User: How can an antibody fit a surface where charged side chains lie right beside greasy ones? The target is a DUF2249 domain-containing protein.

Target sequence: MSNFAATVDVRIYEPKDKRTTILKTFENINIGETMELVNDHDPRPLYDHFNVRFPNKFEWNYLEQGPELWRIGITKK

Starting antibody Fv: VH: QVQLVQSGAEVKKPGSSVKVSCKASGGTFNRYAYSWVRQAPGQGLEWMGGIDPYFDFANYAQKFQGRVTITADESTSTAYMELSSLRSEDTAVYYCARGGRGGGPYGYLYWGRGTLVTVSS VL: DIQMTQSPSTLSASVGDRVTITCRASEGIGNYLAWYQQKPGKAPKLLIYKATNLQSGVPSRFSGSRSGTEFTLTISSLQPDDFATYYCQQGFRAPRTFGGGTKVEIK

Modelled complex:
Amino acid sequence: MSNFAATVDVRIYEPKDKRTTILKTFENINIGETMELVNDHDPRPLYDHFNVRFPNKFEWNYLEQGPELWRIGITKK
Amino acid sequence: QVQLVQSGAEVKKPGSSVKVSCKASGGTFNRYAYSWVRQAPGQGLEWMGGIDPYFDFANYAQKFQGRVTITADESTSTAYMELSSLRSEDTAVYYCARGGRGGGPYGYLYWGRGTLVTVSS
Amino acid sequence: DIQMTQSPSTLSASVGDRVTITCRASEGIGNYLAWYQQKPGKAPKLLIYKATNLQSGVPSRFSGSRSGTEFTLTISSLQPDDFATYYCQQGFRAPRTFGGGTKVEIK
Repeated sequence: MSNFAATVDVRIYEPKDKRTTILKTFENINIGETMELVNDHDPRPLYDHFNVRFPNKFEWNYLEQGPELWRIGITKK
Repeated sequence: QVQLVQSGAEVKKPGSSVKVSCKASGGTFNRYAYSWVRQAPGQGLEWMGGIDPYFDFANYAQKFQGRVTITADESTSTAYMELSSLRSEDTAVYYCARGGRGGGPYGYLYWGRGTLVTVSS
Repeated sequence: DIQMTQSPSTLSASVGDRVTITCRASEGIGNYLAWYQQKPGKAPKLLIYKATNLQSGVPSRFSGSRSGTEFTLTISSLQPDDFATYYCQQGFRAPRTFGGGTKVEIK
């Protein structure tokens, strides 16, 4: 089990609350820390948004790749 | 049986705008990303951008940044693409497209039939 | 932006031929690669997803393979229905770029 500074399970939020929670969580963790993102499908569109919003400031690592449970570690750089 | 039904063909003058709709049926609308791909006559496929209602984000190809706006209306299960400051080179068939189950980036399983936009003076 | 270099641009072939179409990505894209078939006046049709997976309803003569950043679509025995234009597309990151296309024509 990885040591995560925060865990965001986006499956329980409305769309605008997903975005707000994800972005605020990432902004609040420290450099070198990892947030866990939990979802029920590949959240690759979010990866695209992170590239626009936080270019070169994160690492994206798949921890679990479905089919029903998707877990991603997003490390702040 | 997912269907993407696009609005009809349009003829526009240079400098104007066009807004193409893409109504989705046969699934949960806000679980999937919707993308817009255009094809000029005799040319290849060009990715313009997309919207993910699930995460409430839109992304655009740099070529179209500032001229394209992609939106979604969950209440009508409809995605929209609006392209402004139209030029003759914007004449193309505009497709909306969606990934398969899970809405992932692995390829667009579902496509609208396309909307021809003709820009002529 | 990730460039997808697709070759050949045009290919002449006969029914029964083995056809190979190649796409090379300008950087690593994992298995985020799709292949499409498009006929005149129609929307593209997904053939292969995740580089190697045959989409349901697509004939088994179609297959996809990957070696590093090079991806191949193979038609083992070309049929009349297969004369079309083929495109690859990367899905690794936006913009989700397409290859330039390969038109497969009757010889």

Expert: It has to cover nonpolar groups while giving any buried charges a partner. Numbering each chain sequentially, VH Phe55 and Phe57 cover a target patch around Leu46. VH Arg31, VH Asp56 and VL Arg96 form salt bridges with target Asp40, Arg19 and Asp48, respectively. All structures and binding effects here are computed estimates that experiments would have to confirm.

User: Could VH proline 105 to alanine, with VL alanine 94 to leucine, cost the binder some grip?

Expert: No, the predicted grip tightens, and this mutant becomes the template. VL Leu94 gives up alanine's backbone hydrogen bond to target Asp48 but stays against it and reaches Val52, a natural nonpolar partner. VH Ala105 only grazes target Arg44, where proline rested. Elsewhere, VH Asn59 and VL Tyr32 gain hydrogen bonds to target His49 and Arg44. Neither mutation can take sole credit.

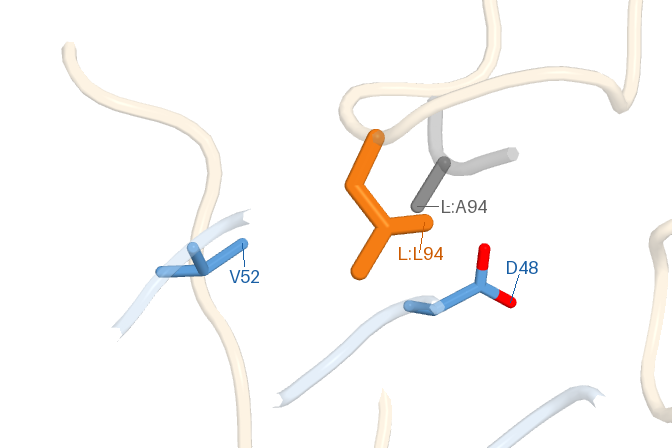
VL alanine 94 to leucine beside Asp48 and Val52, with the old side chain gray, the new one orange and target residues blue. In every panel, a dashed line is a polar contact in that particular model; the text counts only contacts that most of the models share.

User: Does VH aspartate 56 to glycine leave binding intact?

Expert: No, it impairs predicted binding. Aspartate lies against target Pro15, Lys16 and Arg19, making both a salt bridge and a backbone hydrogen bond with Arg19. Glycine keeps only glancing contact, so this basic patch probably favors the acidic side chain.

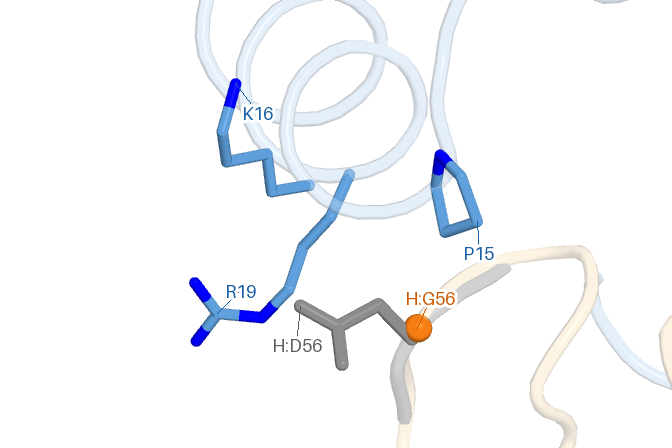
VH aspartate 56 to glycine near target Pro15, Lys16 and Arg19.

User: Is VH phenylalanine 57 to isoleucine likely to gain or lose affinity?

Expert: Likely neither; predicted affinity holds. Isoleucine keeps contact with target Arg19 and His49 but no longer reaches Leu23 or Leu46. A smaller hydrophobic group apparently suffices, though the template keeps phenylalanine.

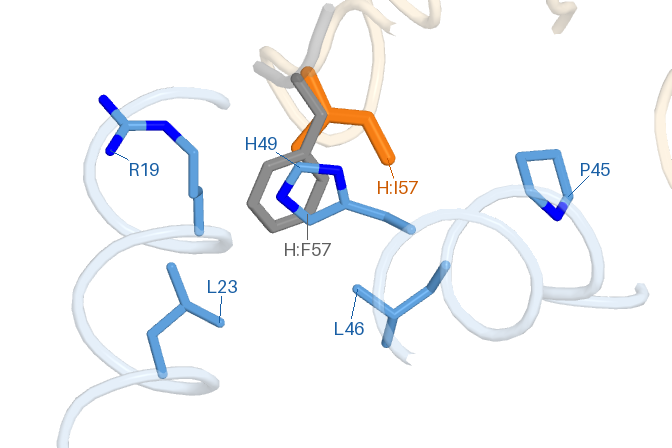
VH phenylalanine 57 to isoleucine among target Arg19, Leu23, Leu46 and His49.

User: Should VH alanine 33 to glutamate be considered a downgrade?

Expert: No, it is predicted to be a lateral move. Neither residue makes lasting contact with the target, so the added charge seems to have little to act on. Alanine stays.

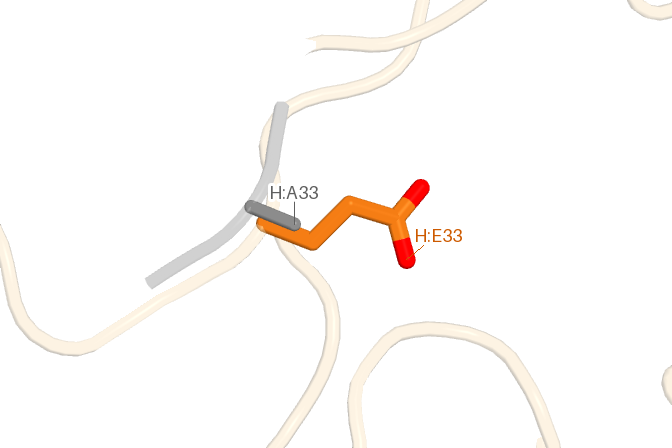
VH alanine 33 to glutamate, with no target residue close enough to draw.

User: What is the verdict on VH alanine 105 to tyrosine with VL arginine 96 to glutamine: tighter, looser or the same?

Expert: Looser, by prediction, so both are dropped. VH Tyr105 settles against target Arg44 and hydrogen-bonds to Asp48. However, VL Gln96 loses arginine's salt bridge to Asp48, and VL Tyr32 no longer leans on Arg44. Either the added bulk or the lost charge could contribute.

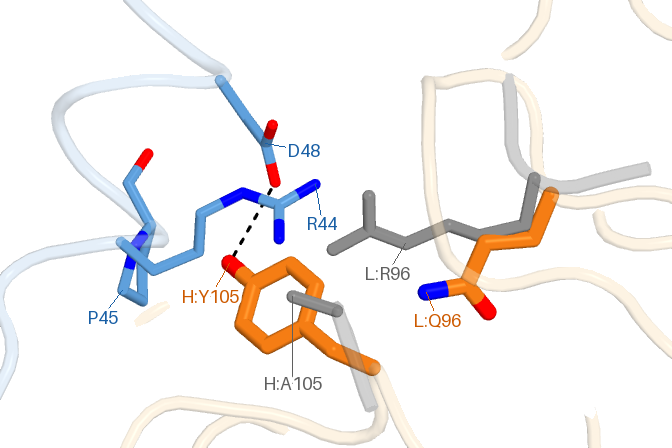
VH alanine 105 to tyrosine and VL arginine 96 to glutamine near target Arg44, Pro45 and Asp48.

User: Which direction does binding move with VH arginine 101 to serine?

Expert: Upward in the predictions, making this the new template. Arginine lies against target His41, whereas serine has no steady partner in this model. VH Arg31 now meets His41, and VH Phe55 reaches target Lys18. Removing a long, positive side chain may let the neighbors settle better.

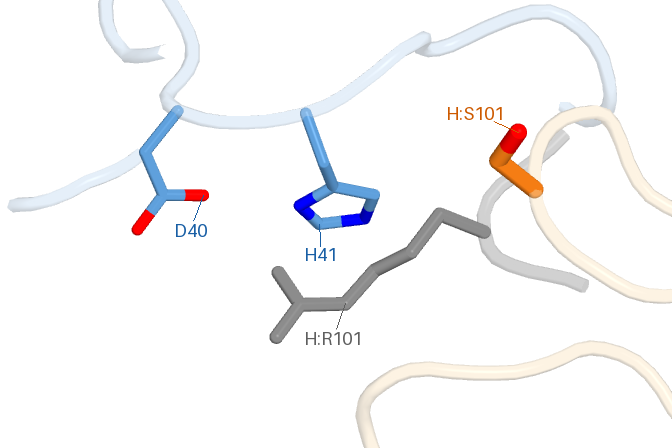
VH arginine 101 to serine near target Asp40 and His41.

User: Could VH phenylalanine 57 to glutamine weaken the grip?

Expert: Yes, the predicted grip loosens sharply, and the mutant cannot be placed reliably on the target. In the template, the ring covers target Pro45, Leu46 and His49. Since isoleucine is tolerated, polarity is a likelier problem than loss of the ring, although the new contacts are unknown.

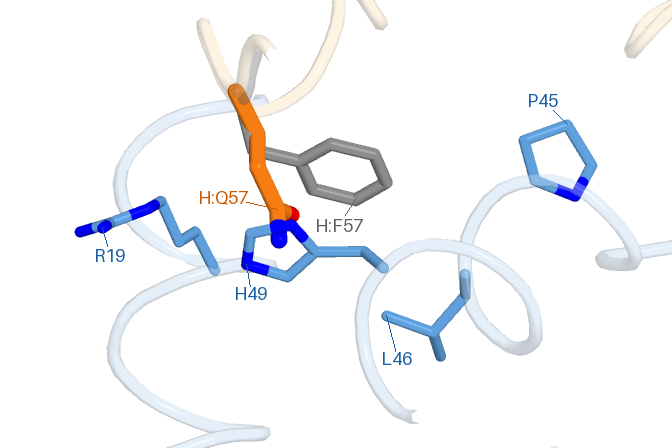
VH phenylalanine 57 to glutamine, laid onto the template's pose near target Pro45, Leu46 and His49.

User: Does binding survive VH arginine 31 to tyrosine together with VH aspartate 56 to valine?

Expert: No, predicted binding is badly impaired. Tyrosine still meets target His41 but forfeits the Asp40 salt bridge. Valine merely brushes target Pro15 and Arg19, losing the backbone hydrogen bond. Hydrogen bonds to target His49 and Arg44 vanish too. This fits the glycine result at VH 56, but the blame cannot be divided.

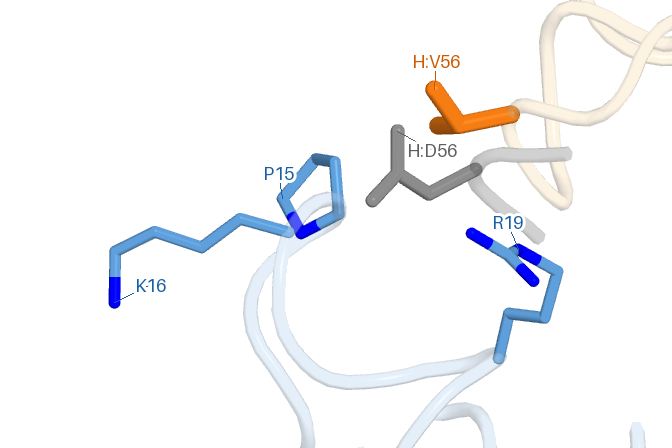
VH aspartate 56 to valine near target Pro15, Lys16 and Arg19.

User: Would VH proline 53 to tyrosine plus VL arginine 96 to tryptophan gain or lose affinity?

Expert: Probably neither; computed affinity holds, and the template stands. Tyrosine makes fuller contact with target Pro15, while tryptophan rests against Asp48 without arginine's salt bridge. VH Arg31 and the VL Gly91 backbone gain hydrogen bonds to target His41 and Arg44. The bridge therefore seems dispensable, at least when other contacts may compensate.

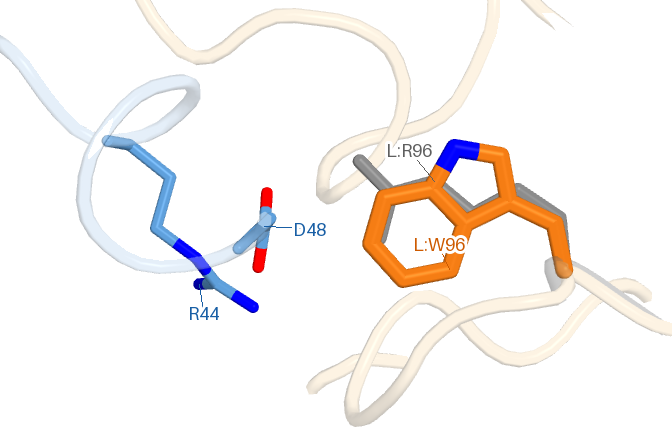
VL arginine 96 to tryptophan beside target Arg44 and Asp48.

User: Is VH proline 53 to methionine with VH asparagine 59 to aspartate a downgrade?

Expert: No, it is a predicted upgrade, and both mutations enter the template. Methionine, like proline, scarcely reaches target Pro15. Aspartate keeps the hydrogen bond to target His49 and nestles against it, plausibly because a carboxylate is a good acceptor for histidine. VH Arg31 gains a hydrogen bond to target His41, while VL Phe92 loses its backbone bond to Arg44. The contacts point toward aspartate, but its effect is not isolated.

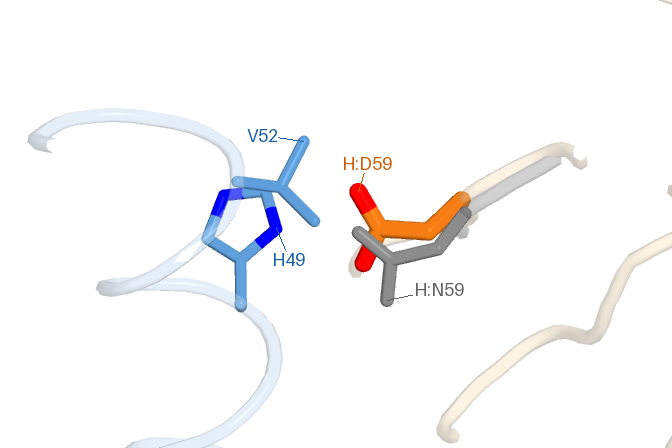
VH asparagine 59 to aspartate near target His49 and Val52.

User: Tighter, looser or the same for VH tyrosine 34 to phenylalanine with VH phenylalanine 55 to tyrosine?

Expert: Looser, as modelled. VH 34 has no steady target contact either way. VH Tyr55 keeps target Ile22, Pro43 and Leu46, trades Lys18 for Pro45 and hydrogen-bonds to Asn39. Burying its hydroxyl may cost more than that bond repays, or VH Phe34 may alter the loop's support. Both are left behind.

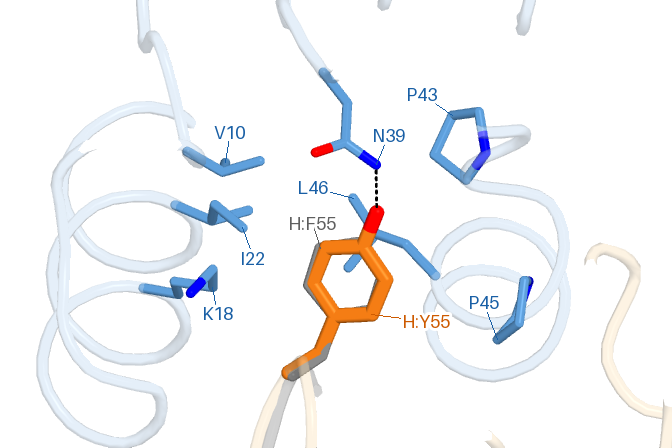
VH phenylalanine 55 to tyrosine among target Ile22, Asn39, Pro43 and Leu46.

User: Which way does binding go with VL tyrosine 32 to leucine?

Expert: Nowhere; the prediction stays flat, and tyrosine is kept. Leucine loses the hydrogen bond and close contact with target Arg44. VH Ala105 and the VL Phe92 backbone engage that arginine instead, perhaps making up the difference.

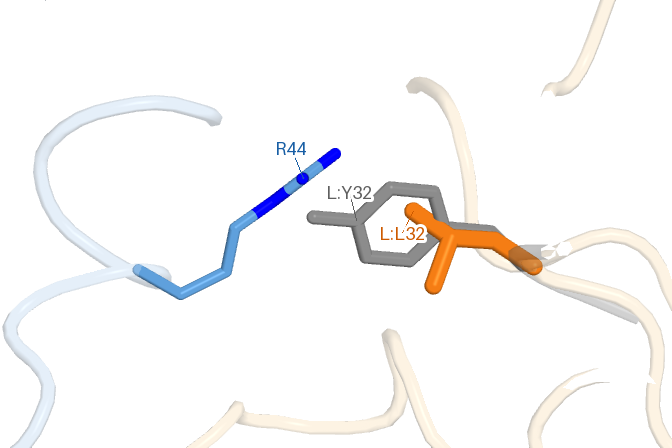
VL tyrosine 32 to leucine beside target Arg44.

User: Could reverting VL leucine 94 to alanine cost some grip?

Expert: No, the predicted grip stays about as before. Alanine gives up target Val52 but recovers the backbone hydrogen bond to Asp48, while contacts elsewhere reshuffle. Leucine remains in the template, though it seems inessential in this background.

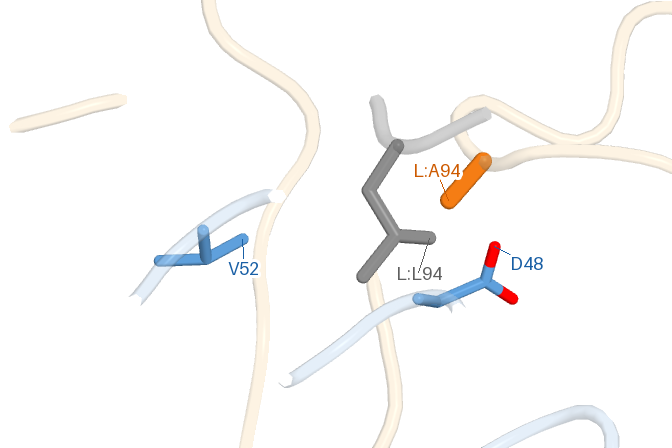
VL leucine 94 to alanine near target Asp48 and Val52.

User: Does VH aspartate 59 to valine with VH serine 101 to lysine leave binding intact?

Expert: No, predicted binding suffers heavily. Valine cannot hydrogen-bond to target His49 and only skims Val52. Lysine touches target His41, as serine does in the current template, but VH Arg31 loses its hold there. That echoes the arginine at VH 101, suggesting that long cations interfere, although losing His49 could matter as much.

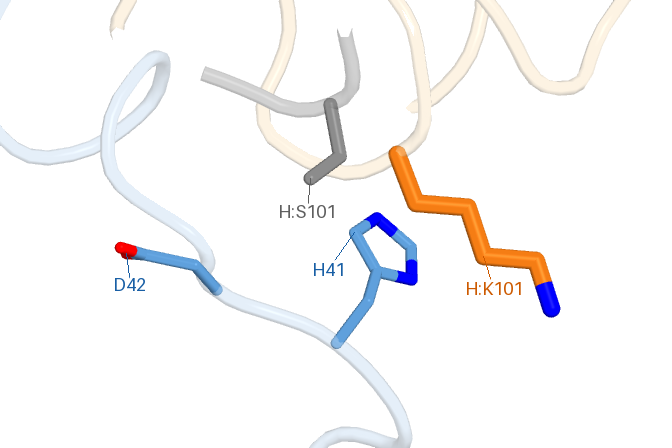
VH serine 101 to lysine near target His41 and Asp42.

User: Is affinity likely to rise or fall with VH glycine 103 to alanine and VL phenylalanine 92 to isoleucine?

Expert: Likely neither; modelled affinity holds, so neither is adopted. Alanine's methyl group adds contact with target Pro45. Isoleucine, like phenylalanine, sits at the fringe of target Arg44, Tyr47 and Asp48, where the side chain probably matters little.

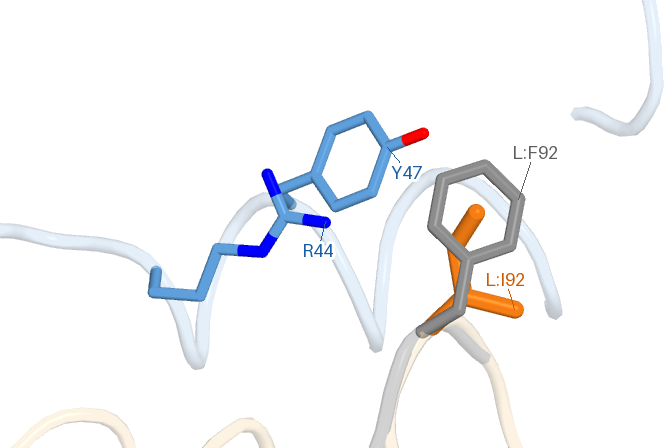
VL phenylalanine 92 to isoleucine near target Arg44 and Tyr47.

User: Should VH phenylalanine 55 to tryptophan with VH aspartate 59 to lysine count as a downgrade?

Expert: Yes, a predicted downgrade. Tryptophan adds target Val10, Arg19 and Pro45, including a backbone hydrogen bond to Arg19. It loses Ile22, however, and VH Phe57 comes off Leu46, hinting at crowding. Lysine abandons target His49 altogether. Either mutation could be responsible.

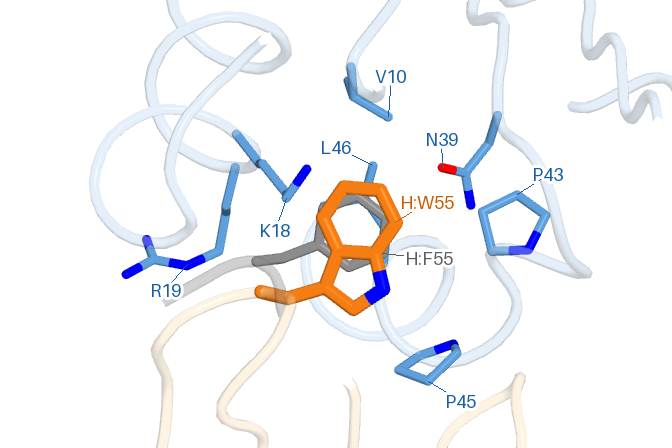
VH phenylalanine 55 to tryptophan among target Val10, Lys18, Arg19, Pro45 and Leu46.

User: Which design is best overall, and what does this target want?

Expert: The best is the template carrying VH Met53, Asp59, Ser101 and Ala105 with VL Leu94. It is predicted to bind far better than the start, with a confidently modelled interface.

Its sequence: VH: QVQLVQSGAEVKKPGSSVKVSCKASGGTFNRYAYSWVRQAPGQGLEWMGGIDMYFDFADYAQKFQGRVTITADESTSTAYMELSSLRSEDTAVYYCARGGSGGGAYGYLYWGRGTLVTVSS VL: DIQMTQSPSTLSASVGDRVTITCRASEGIGNYLAWYQQKPGKAPKLLIYKATNLQSGVPSRFSGSRSGTEFTLTISSLQPDDFATYYCQQGFRLPRTFGGGTKVEIK

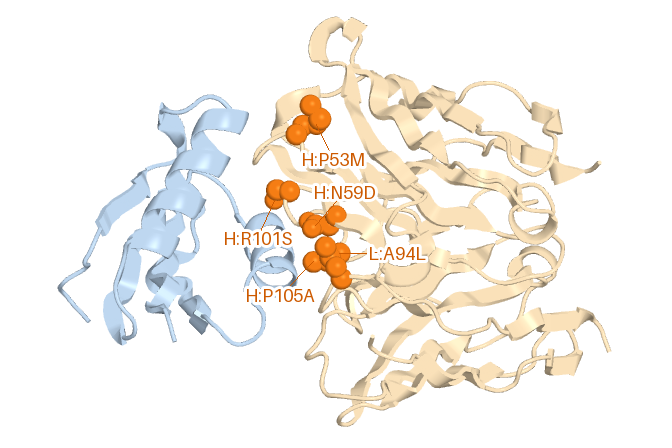
The final complex, with the target pale blue, the binder pale orange and side chains that differ from the start as orange spheres.

The predictions favor a hydrophobic center: phenylalanine at VH 55 against target Ile22, Pro43 and Leu46, and phenylalanine or isoleucine at VH 57 beside His49. Around it, they favor aspartate at VH 56 near target Lys16 and Arg19, a hydrogen-bond acceptor such as aspartate at VH 59 for His49, and a small serine at VH 101. VH Arg31 pairs with target Asp40, and VH Tyr54 hydrogen-bonds to Asn39, though neither is tested alone. The VL contacts around target Arg44 and Asp48 appear more forgiving.

They argue against glutamine at VH 57, glycine at VH 56 and long positive side chains at VH 101. On the weaker evidence of paired mutations, they also discourage larger rings at VH 55 and any replacement at VH 59 that lets go of target His49.